Editing a minibinder against an actinomycete 8-oxo-dGTP diphosphatase

A tryptophan, set in a loop between a pair of arginines and a tyrosine, was the landmark of this site on the actinomycete 8-oxo-dGTP diphosphatase. The site also took in several strands and a second loop bearing a histidine and a proline. All structures and binding outcomes described here were predicted computationally, and none was measured.

Target sequence: MTVHHVVAGVLVQDGRVLLGHRSPSRRWYPDVWDVVGGHVEPGEDERAALLRELREEIGVEATEVDDEPVLSVRDGDLSLTVHVVRAWRGEPRNVEPEEHDELRWISATEVRSLRLAHPSYADLVERLVGSGADAD

Starting binder sequence: MSKREEKDEFYFYEFILYIRSVATSSDKKYIKKYLETILRNVKSLRENGEFSEDIDEKLEELIDFVENGGYSDKEEFRELVEEFVRKVREE

Structure prediction before any mutation:
């Protein structure tokens, strides 16, 4: 049985985070807002996988990624690790339209109205770009 | 396994990770909202109609569990999710 490791990045800019809307045509878990990421391939380093997924899905080269994840969940042979991305080269664009039908910069106040893929994402976004986050 | 089957399998596990996150959540304020999201997605999978009878039965069990206030028994919800996972993996 293979361990399935999902890694994602949350880009932070100007009091907002970048999220992707999962395509309505996807078989598994369509029509929800999610962080950008994907699976760590066999033999691949987790950071390398994160950088690869960001290039493949939104076309950016991440240059400043927090070492500590902002969310880390392990449940059986499945895991999700989310890291904050603070700087990158390039402009985010939707490179994988079959995966996401929209990318959007989301504020802390907007996030509460969205249908999110994970229950922790609203709190995560509020911690990262809510009014208290500006003091960091 | 074909490239298409490998990609679909990875997306299935993303779905399972998201469902499991609700089962392990202690935040009652958000649990109902995310159970409603799961219900919508499970019903959408059901409407696809590409599943075996065994998979459809497990989808029905998940729908019934959520509609009957399933977040009150997180261990049972988790067990139902794991049965669903096992059935999908067998196909």
């Amino acid at each position: 049985m293979t361990v399935h490791h999902v890694v994602a990045g949350v880009l932070v800019q100007d009091g907002r985070v970048l999220l992707g809307h999962r395509s309505p045509s996807r078989r598994w878990y369509p029509d929800v807002w999610d962080v950008v990421g994907g699976h760590v391939e066999p033999g691949e380093d987790e950071r390398a996988a994160l950088l690869r997924e960001l290039r493949e899905e939104i076309g950016v080269e991440a240059t400043e990624v927090d070492d500590e994840p902002v969310l880390s969940v392990r449940d059986g042979d499945l895991s999700l690790t989310v890291h904050v991305v603070r700087a990158w080269r390039g402009e985010p664009r939707n490179v994988e339209p079959e995966e996401h039908d929209e990318l959007r910069w989301i504020s802390a106040t907007e996030v509460r109205s969205l249908r999110l893929a994970h229950p922790s994402y609203a709190d995560l976004v509020e911690r990262l770009v809510g009014s208290g986050a500006d003091a960091d | 396994m074909s490239k298409r089957e490998e990609k679909d399998e990875f997306y299935f596990y993303e779905f399972i990770l998201y469902i499991r996150s609700v089962a392990t959540s202690s935040d009652k304020k958000y649990i109902k909202k995310y159970l409603e999201t799961i219900l919508r997605n499970v019903k959408s999978l059901r409407e696809n109609g590409e599943f075996s009878e065994d998979i459809d039965e497990k989808l029905e069990e998940l729908i019934d569990f959520v509609e009957n206030g399933g977040y009150s028994d997180k261990e049972e919800f988790r067990e139902l999710v794991e049965e669903f996972v096992r059935k999908v993996r067998e196909e």

The 91-residue helical binder laid its first helix across the target's Trp28, Tyr29, His4, Leu78 and His118, with its second helix alongside. Each variant was made from the best design so far, called the parent. Below, edited residues always belong to the binder, and the partners they touch belong to the target.

1. K7L, K33I and N41A replaced three polar side chains. Lys7 had formed a salt bridge with Glu99, Lys33 had hydrogen-bonded to the backbone of Arg112 and Leu114, and Asn41 had rested against Tyr29. The result was a predicted loss, and the starting design remained the parent. The variant could not be placed reliably on the target, perhaps because polar links had been given up with nothing to replace them.

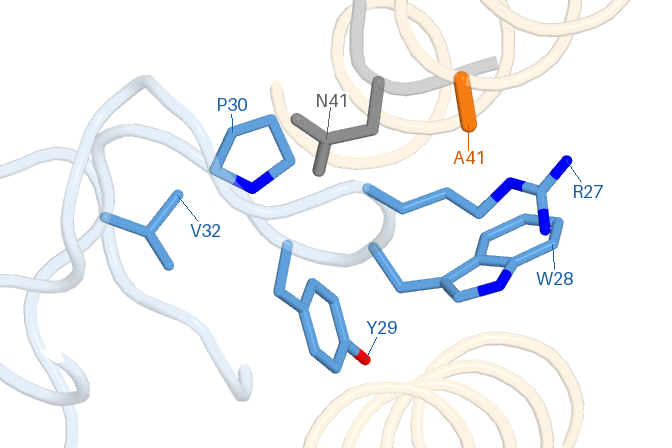
N41A near the target's Trp28, Tyr29 and Pro30, with the old side chain gray, the new one orange and target residues blue. These views use one predicted model apiece and draw its polar contacts as dashes; the text counts only contacts that most of the models share.

2. Y13Q, L17M, S21T and Y34N came together. Tyr13 had touched His4 and Leu78, Leu17 had met Leu78 and Ser79, and Ser21 and Tyr34 had both lain against His118 and Pro119. This variant was expected to be a stronger binder and became the parent. Gln13 kept His4, Met17 reached Leu78 and Leu80, and Thr21 touched Val73 and hydrogen-bonded to His118. Asn34 bonded to Tyr29 and the Ala117 backbone, while the binder's Tyr30 settled against Pro119. The added hydrogen bonds may have helped, though no edit could be credited alone.

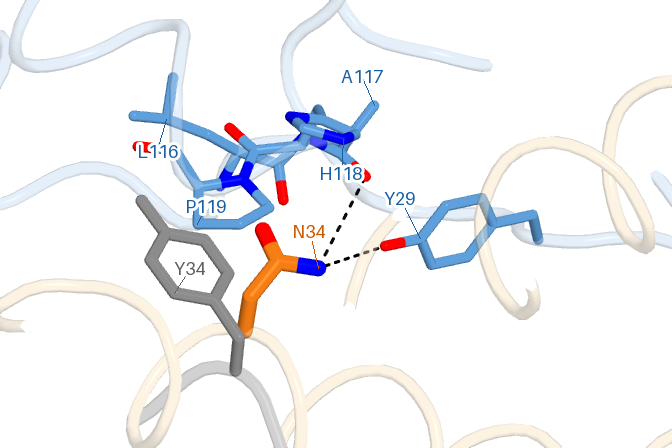
Y34N with the target's Tyr29, Ala117, His118 and Pro119.

3. F10W, F15M, L45F and E50D were tried next. Phe10 had leaned on His39, Phe15 on Trp28 and Tyr29, and Leu45 on Trp28, while Glu50 had paired with Arg27. A large predicted loss followed, with no dependable binding arrangement. Larger rings at positions 10 and 45 may have crowded the interface, or methionine may have been a poor substitute for the flat face of Phe15.

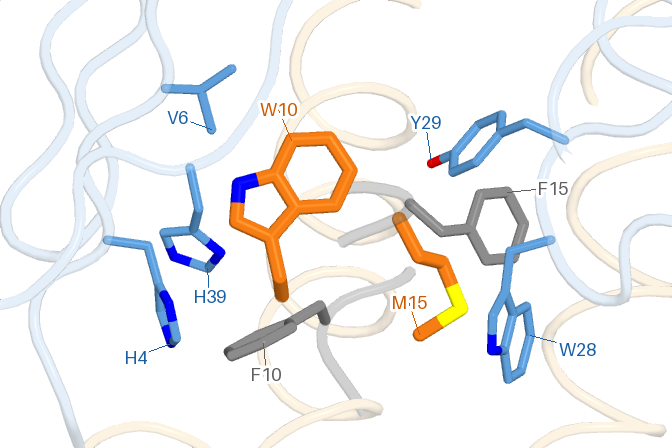
F10W and F15M with the target's His4, Trp28, Tyr29 and His39.

4. K33R and S44N altered the second helix, where Lys33 had bonded to the Leu114 backbone and Ser44 had lacked a regular partner. The pair gave a predicted gain and was carried forward. Arg33 only grazed Ser113, Leu114 and Arg115, and Asn44 made no persistent contact, although the binder's Arg89 picked up a salt bridge with Asp77. The edited residues' contacts did not explain the gain.

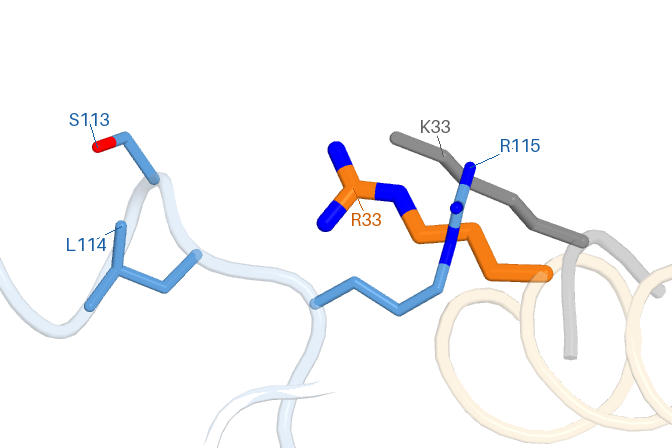
K33R beside the target's Ser113, Leu114 and Arg115.

5. K7E reversed the charge that had paired with Glu99, and Y18A removed a ring that had lain against Tyr29, Ala117 and His118 and hydrogen-bonded to Asp34. The variant was expected to be a much weaker binder, and it found no trustworthy position on the target. Alanine would leave a gap between the two target loops, a plausible cause, though the charge reversal could not be excluded.

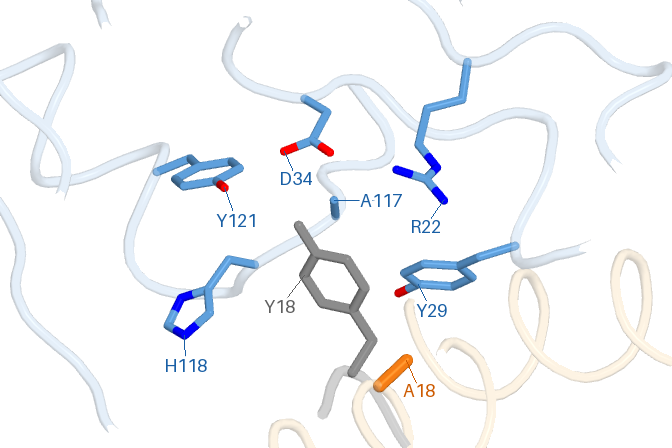
Y18A among the target's Tyr29, Asp34, Ala117 and His118.

6. T24R, N41L and L45V were combined. Thr24 had no lasting contact, Asn41 had bonded to the backbone of Arg27 and Tyr29 and touched Pro30, and Leu45 had met Trp28. This was a predicted gain, and all three edits were kept. The binder shifted, with Leu41 against Tyr29, Val45 still on Trp28 and Arg24 free of the target. The binder's Glu9 gained a hydrogen bond to His4 and its Phe10 reached Leu78, while its Phe15 left Trp28. Leucine may have suited the tyrosine ring, but the repositioning could have mattered as much.

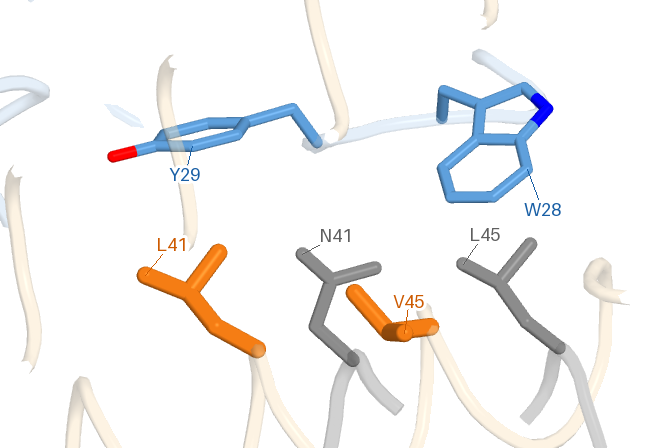
N41L and L45V with the target's Trp28 and Tyr29.

7. Y18M, R40A and N48K touched both loops. Tyr18 had nestled against Ala117, His118 and Pro119, Arg40 had formed a salt bridge with Asp31, and Asn48 had bonded to the Arg27 backbone beside Trp28. The predicted loss was large, and the binder's placement became uncertain. Giving up a ring and a salt bridge while adding positive charge near Arg27 offered several possible causes.

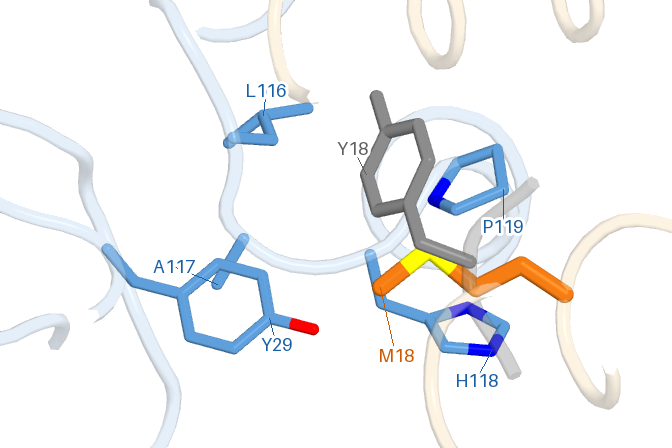
Y18M with the target's Tyr29, Ala117, His118 and Pro119.

8. Q13R, M17Q and L41D raised the polarity of the binding face. Gln13 had touched Leu78, Met17 had spread across Val73, Arg74, Asp75, Leu78 and His118, and Leu41 had covered Tyr29. The variant was expected to bind far more weakly, and no convincing complex emerged. Burying polar groups against these largely nonpolar surfaces would probably cost more in lost hydration than it returned.

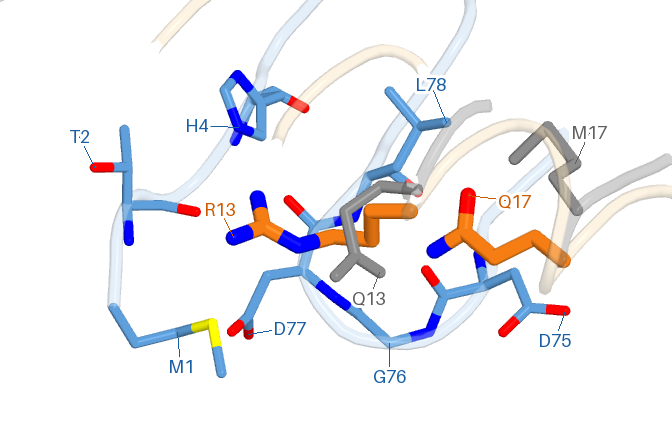
M17Q and Q13R near the target's His4, Asp75 and Leu78.

9. F15Y, Y30K and N44Q followed. Phe15 had rested on Tyr29, and Tyr30 had lain against Pro119 and bonded to its backbone. Asn44 by now bonded to the backbone of Arg27 and Tyr29. A large predicted loss left the parent in place, and the variant had no well-defined binding mode. Lysine lacks a ring to lay against proline, and even glutamine's extra methylene could have put the amide out of register with the loop.

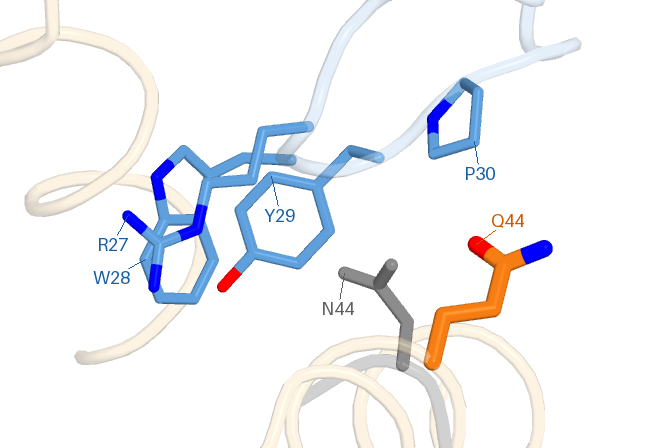
N44Q beside the target's Arg27, Trp28, Tyr29 and Pro30.

10. F15T, A23V and R78A changed one residue in contact, Phe15 on Tyr29, and two with no consistent partner. This variant was expected to be a much weaker binder and could not be docked with confidence. Suspicion fell on the missing ring, although the other edits might have disturbed the binder's own fold.

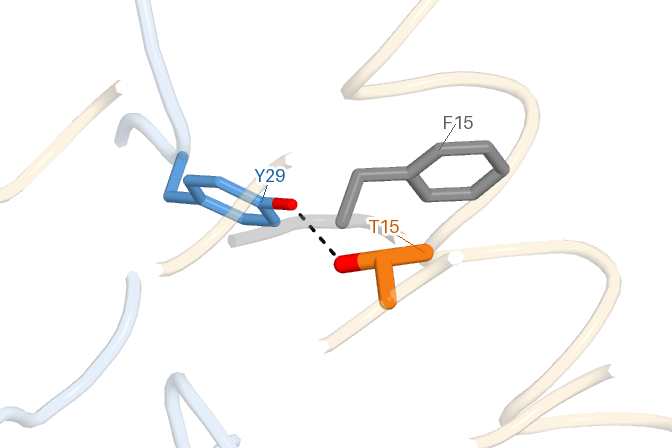
F15T beside the target's Tyr29.

11. F15L, I16R and R89V replaced Phe15 on Tyr29, Ile16, which only brushed Asp75, and Arg89, which had formed a salt bridge with Asp75. The outcome was a large predicted loss. Arg16 took over the salt bridge, Val89 had no partner, and Leu15 held Tyr29 only through a backbone hydrogen bond. The binder's Glu9, Tyr11 and Glu14 lost their links to His4, Arg26 and Arg22, respectively, suggesting that the first helix sat less well.

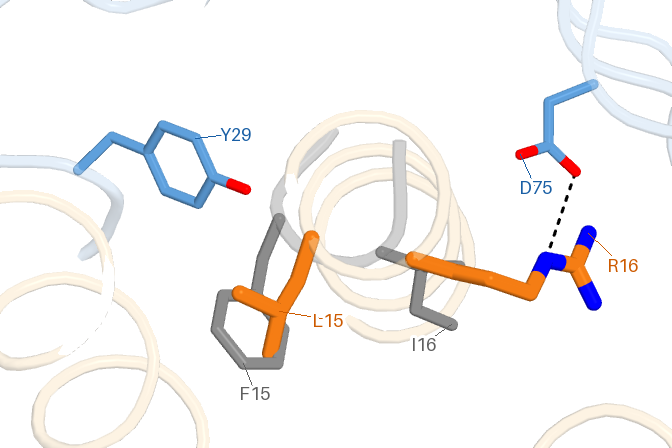
F15L and I16R with the target's Tyr29 and Asp75.

12. F10V, Y18F and R33Q trimmed three side chains. Phe10 had sat among His4, Val6, His39 and Leu78, Tyr18 had met Ala117 through Pro119, and Arg33 had come to pair with Asp123. Binding was predicted to be much weaker. Val10 reached only Val6, Gln33 lost the salt bridge, and Phe18 kept His118 and Pro119 while trading Ala117 for Tyr29. Valine probably underfilled its site, though the cost of removing the tyrosine hydroxyl could not be separated out.

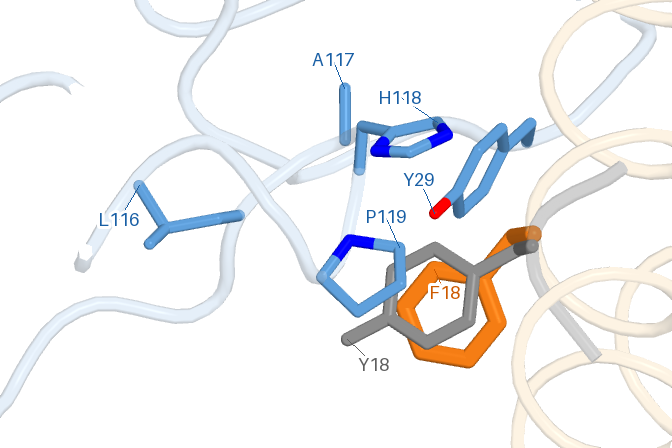
Y18F with the target's Tyr29, Ala117, His118 and Pro119.

13. R40S and N48E replaced Arg40, which had paired with Asp31 while lying near the like-charged Arg115, and Asn48, which had bonded to the Arg27 backbone. The variant was expected to be a weaker binder. The new contacts looked reasonable, with Ser40 hydrogen-bonded to Arg115 and Glu48 salt-bridged to Arg27. They may not have repaid the loss of the Asp31 bridge and of the bond from the binder's Tyr30 to Pro119.

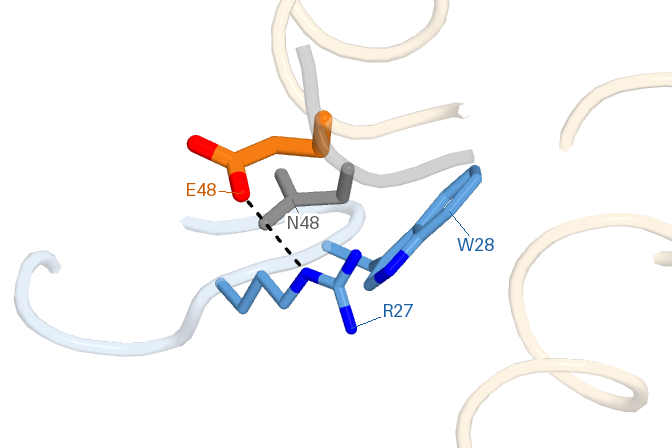
N48E beside the target's Arg27 and Trp28.

14. F10Y, M17I, Y18R and V45A ran the length of the interface. Phe10 had occupied the site by His4 and His39, Met17 had stretched from Val73 to His118, Tyr18 had covered Ala117 through Pro119, and Val45 had touched Trp28. They produced a large predicted loss. In a shifted complex, Tyr10 lost His39, Ile17 kept only Asp75 and Leu78, Arg18 met Tyr29 and the Ala117 backbone, and Ala45 moved to Arg27. Thinner nonpolar coverage seemed the likely cause.

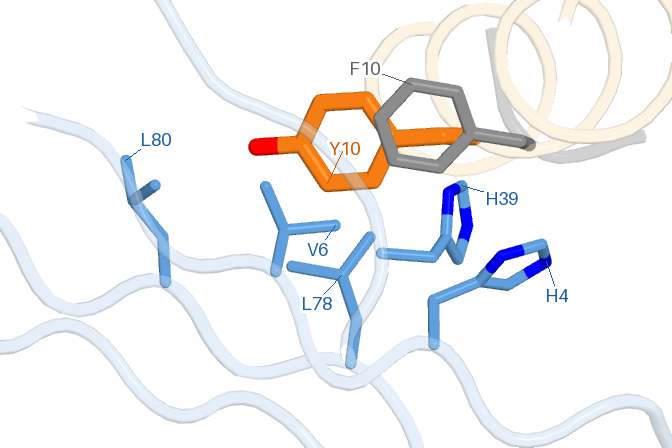
F10Y among the target's His4, Val6, His39 and Leu78.

15. Y11M and I16K altered the first helix. Tyr11 had hydrogen-bonded to Arg26 and lain against Trp28 and Tyr29, whereas Ile16 had scarcely reached Asp75. The variant was expected to be a far weaker binder, with no reliable fit to the target. Methionine could supply neither the ring nor the hydroxyl, though lysine may also have contributed, since arginine at position 16 had likewise accompanied a loss.

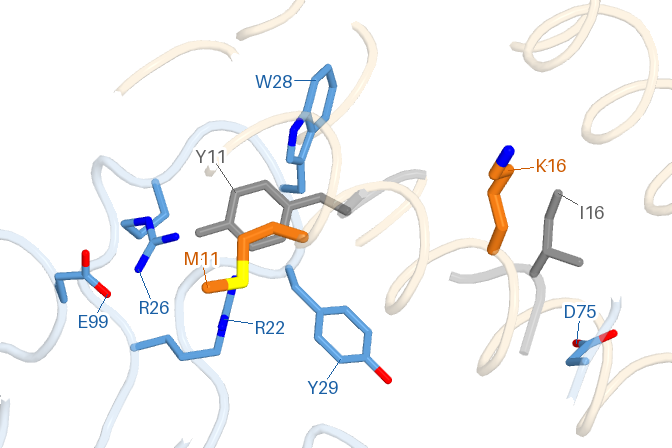
Y11M and I16K with the target's Arg26, Trp28, Tyr29 and Asp75.

16. R4Y, F10Y, F15H and M17I were tested together. Arg4 had sat near the like-charged Arg27, Phe10 by His4 and His39, Phe15 on Tyr29, and Met17 across the strand residues and His118. The predicted loss was large. The binder moved, bringing Tyr4 to Glu99 and His15 to Tyr29, Ala117 and His118. Tyr10 again lacked His39 and Ile17 again kept only Asp75 and Leu78, suggesting that a shorter, branched side chain could not match methionine's reach.

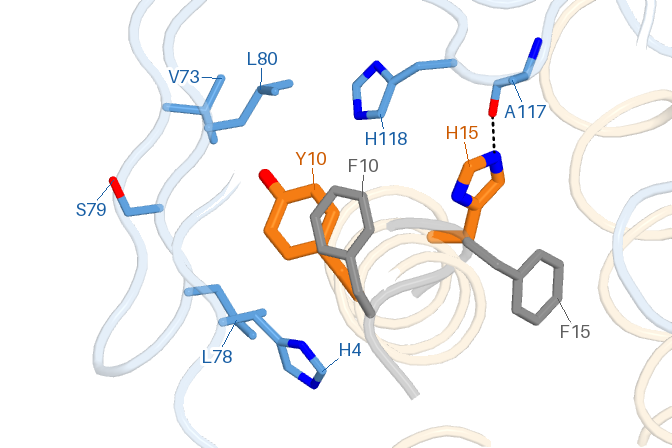
F10Y and F15H with the target's His4, Leu78, Leu80 and His118.

17. E14F, Y18M, Y30A and N48K came next. Glu14 had paired with Arg22, Tyr18 and Tyr30 had both touched Pro119, and Asn48 had bonded to the Arg27 backbone. This variant was expected to bind much more weakly. As the binder shifted, Phe14 met Tyr29, Leu78, Leu80 and His118, Met18 kept His118 and Pro119, and Lys48 paired with Asp31, but Ala30 lost touch with the target. The new ring apparently could not offset the removal of both tyrosines and the change in seating.

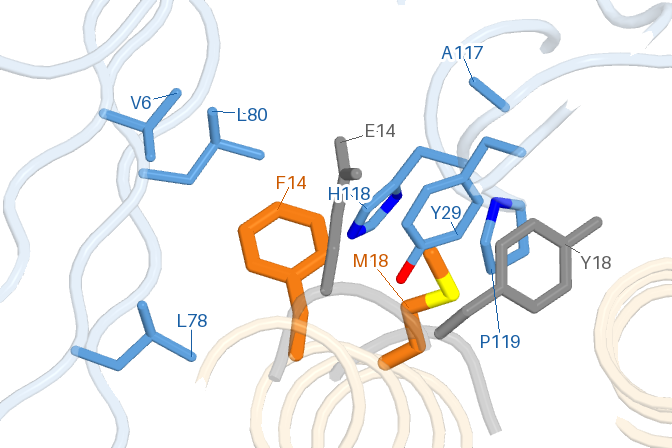
E14F and Y18M among the target's Tyr29, Leu78, His118 and Pro119.

18. K7E, D8Q and E9D changed consecutive residues. Lys7 had paired with Glu99, Asp8 had paired with Arg27 and touched Trp28, and Glu9 had hydrogen-bonded to His4. The result was a predicted gain, and the variant became the parent. Glu7 and Gln8 both lay against Trp28, Asp9 kept the His4 bond, and the binder's Tyr11 gained hydrogen bonds to Arg22 and, through the backbone, Tyr29. Better seating on the tryptophan loop may have outweighed the lost salt bridges. K7E was evidently tolerable here, which pointed toward Y18A in variant 5.

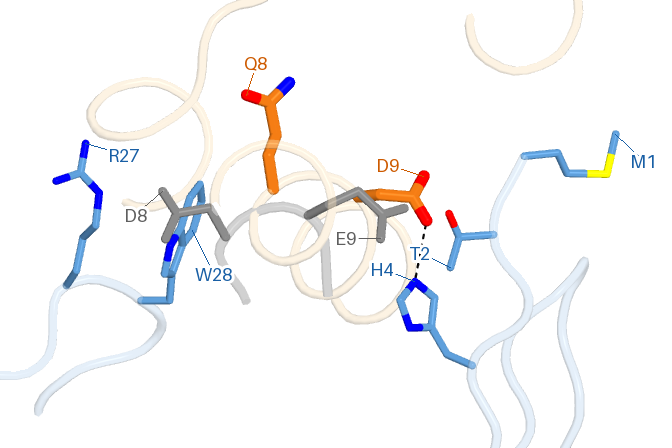
E9D and D8Q with the target's His4, Arg27 and Trp28.

Variant 18 was the best design overall, with a confidently modelled interface and a large predicted gain over the start. It carried Y13Q, L17M, S21T, Y34N, K33R, S44N, T24R, N41L, L45V, K7E, D8Q and E9D.

Final binder sequence: MSKREEEQDFYFQEFIMYIRTVARSSDKKYIKRNLETILRLVKNVRENGEFSEDIDEKLEELIDFVENGGYSDKEEFRELVEEFVRKVREE

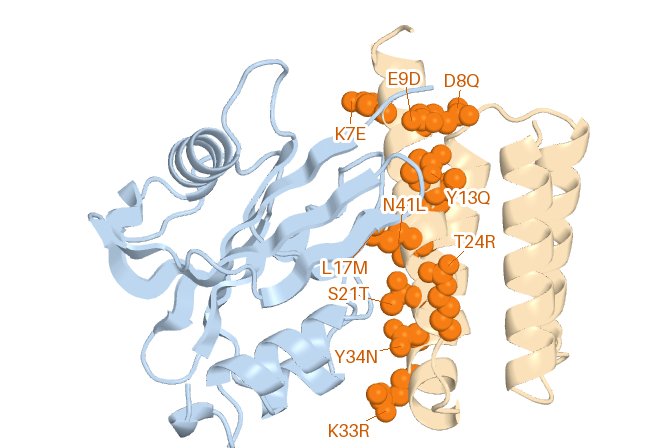
The whole final complex, with the target pale blue, the binder pale orange and side chains that differ from the start as orange spheres.

The predictions favored a nonpolar, largely aromatic face on the binder's first helix: Phe10 among the target's His4, Val6, His39 and Leu78, Tyr11 against Trp28 and Tyr29, a long, flexible Met17 over Val73 through Leu80, and Tyr18 on Ala117 through Pro119. They also favored the binder's Phe15, although its final contact with Tyr29 was only through the backbone. On the second helix they favored Tyr30 against the target's Pro119, Leu41 on Tyr29, Arg40 paired with Asp31, and the short amides of Asn44 and Asn48 bonded to the backbone of the tryptophan loop.

Because edits always came in groups, these preferences remained inferences. The changes to avoid, by these predictions, were replacing the binder's central rings, even with close relatives, putting polar or branched residues at position 17, and placing a charge at position 41. Salt bridges at the edge appeared more negotiable, and adding one never rescued a variant that had given up central contacts.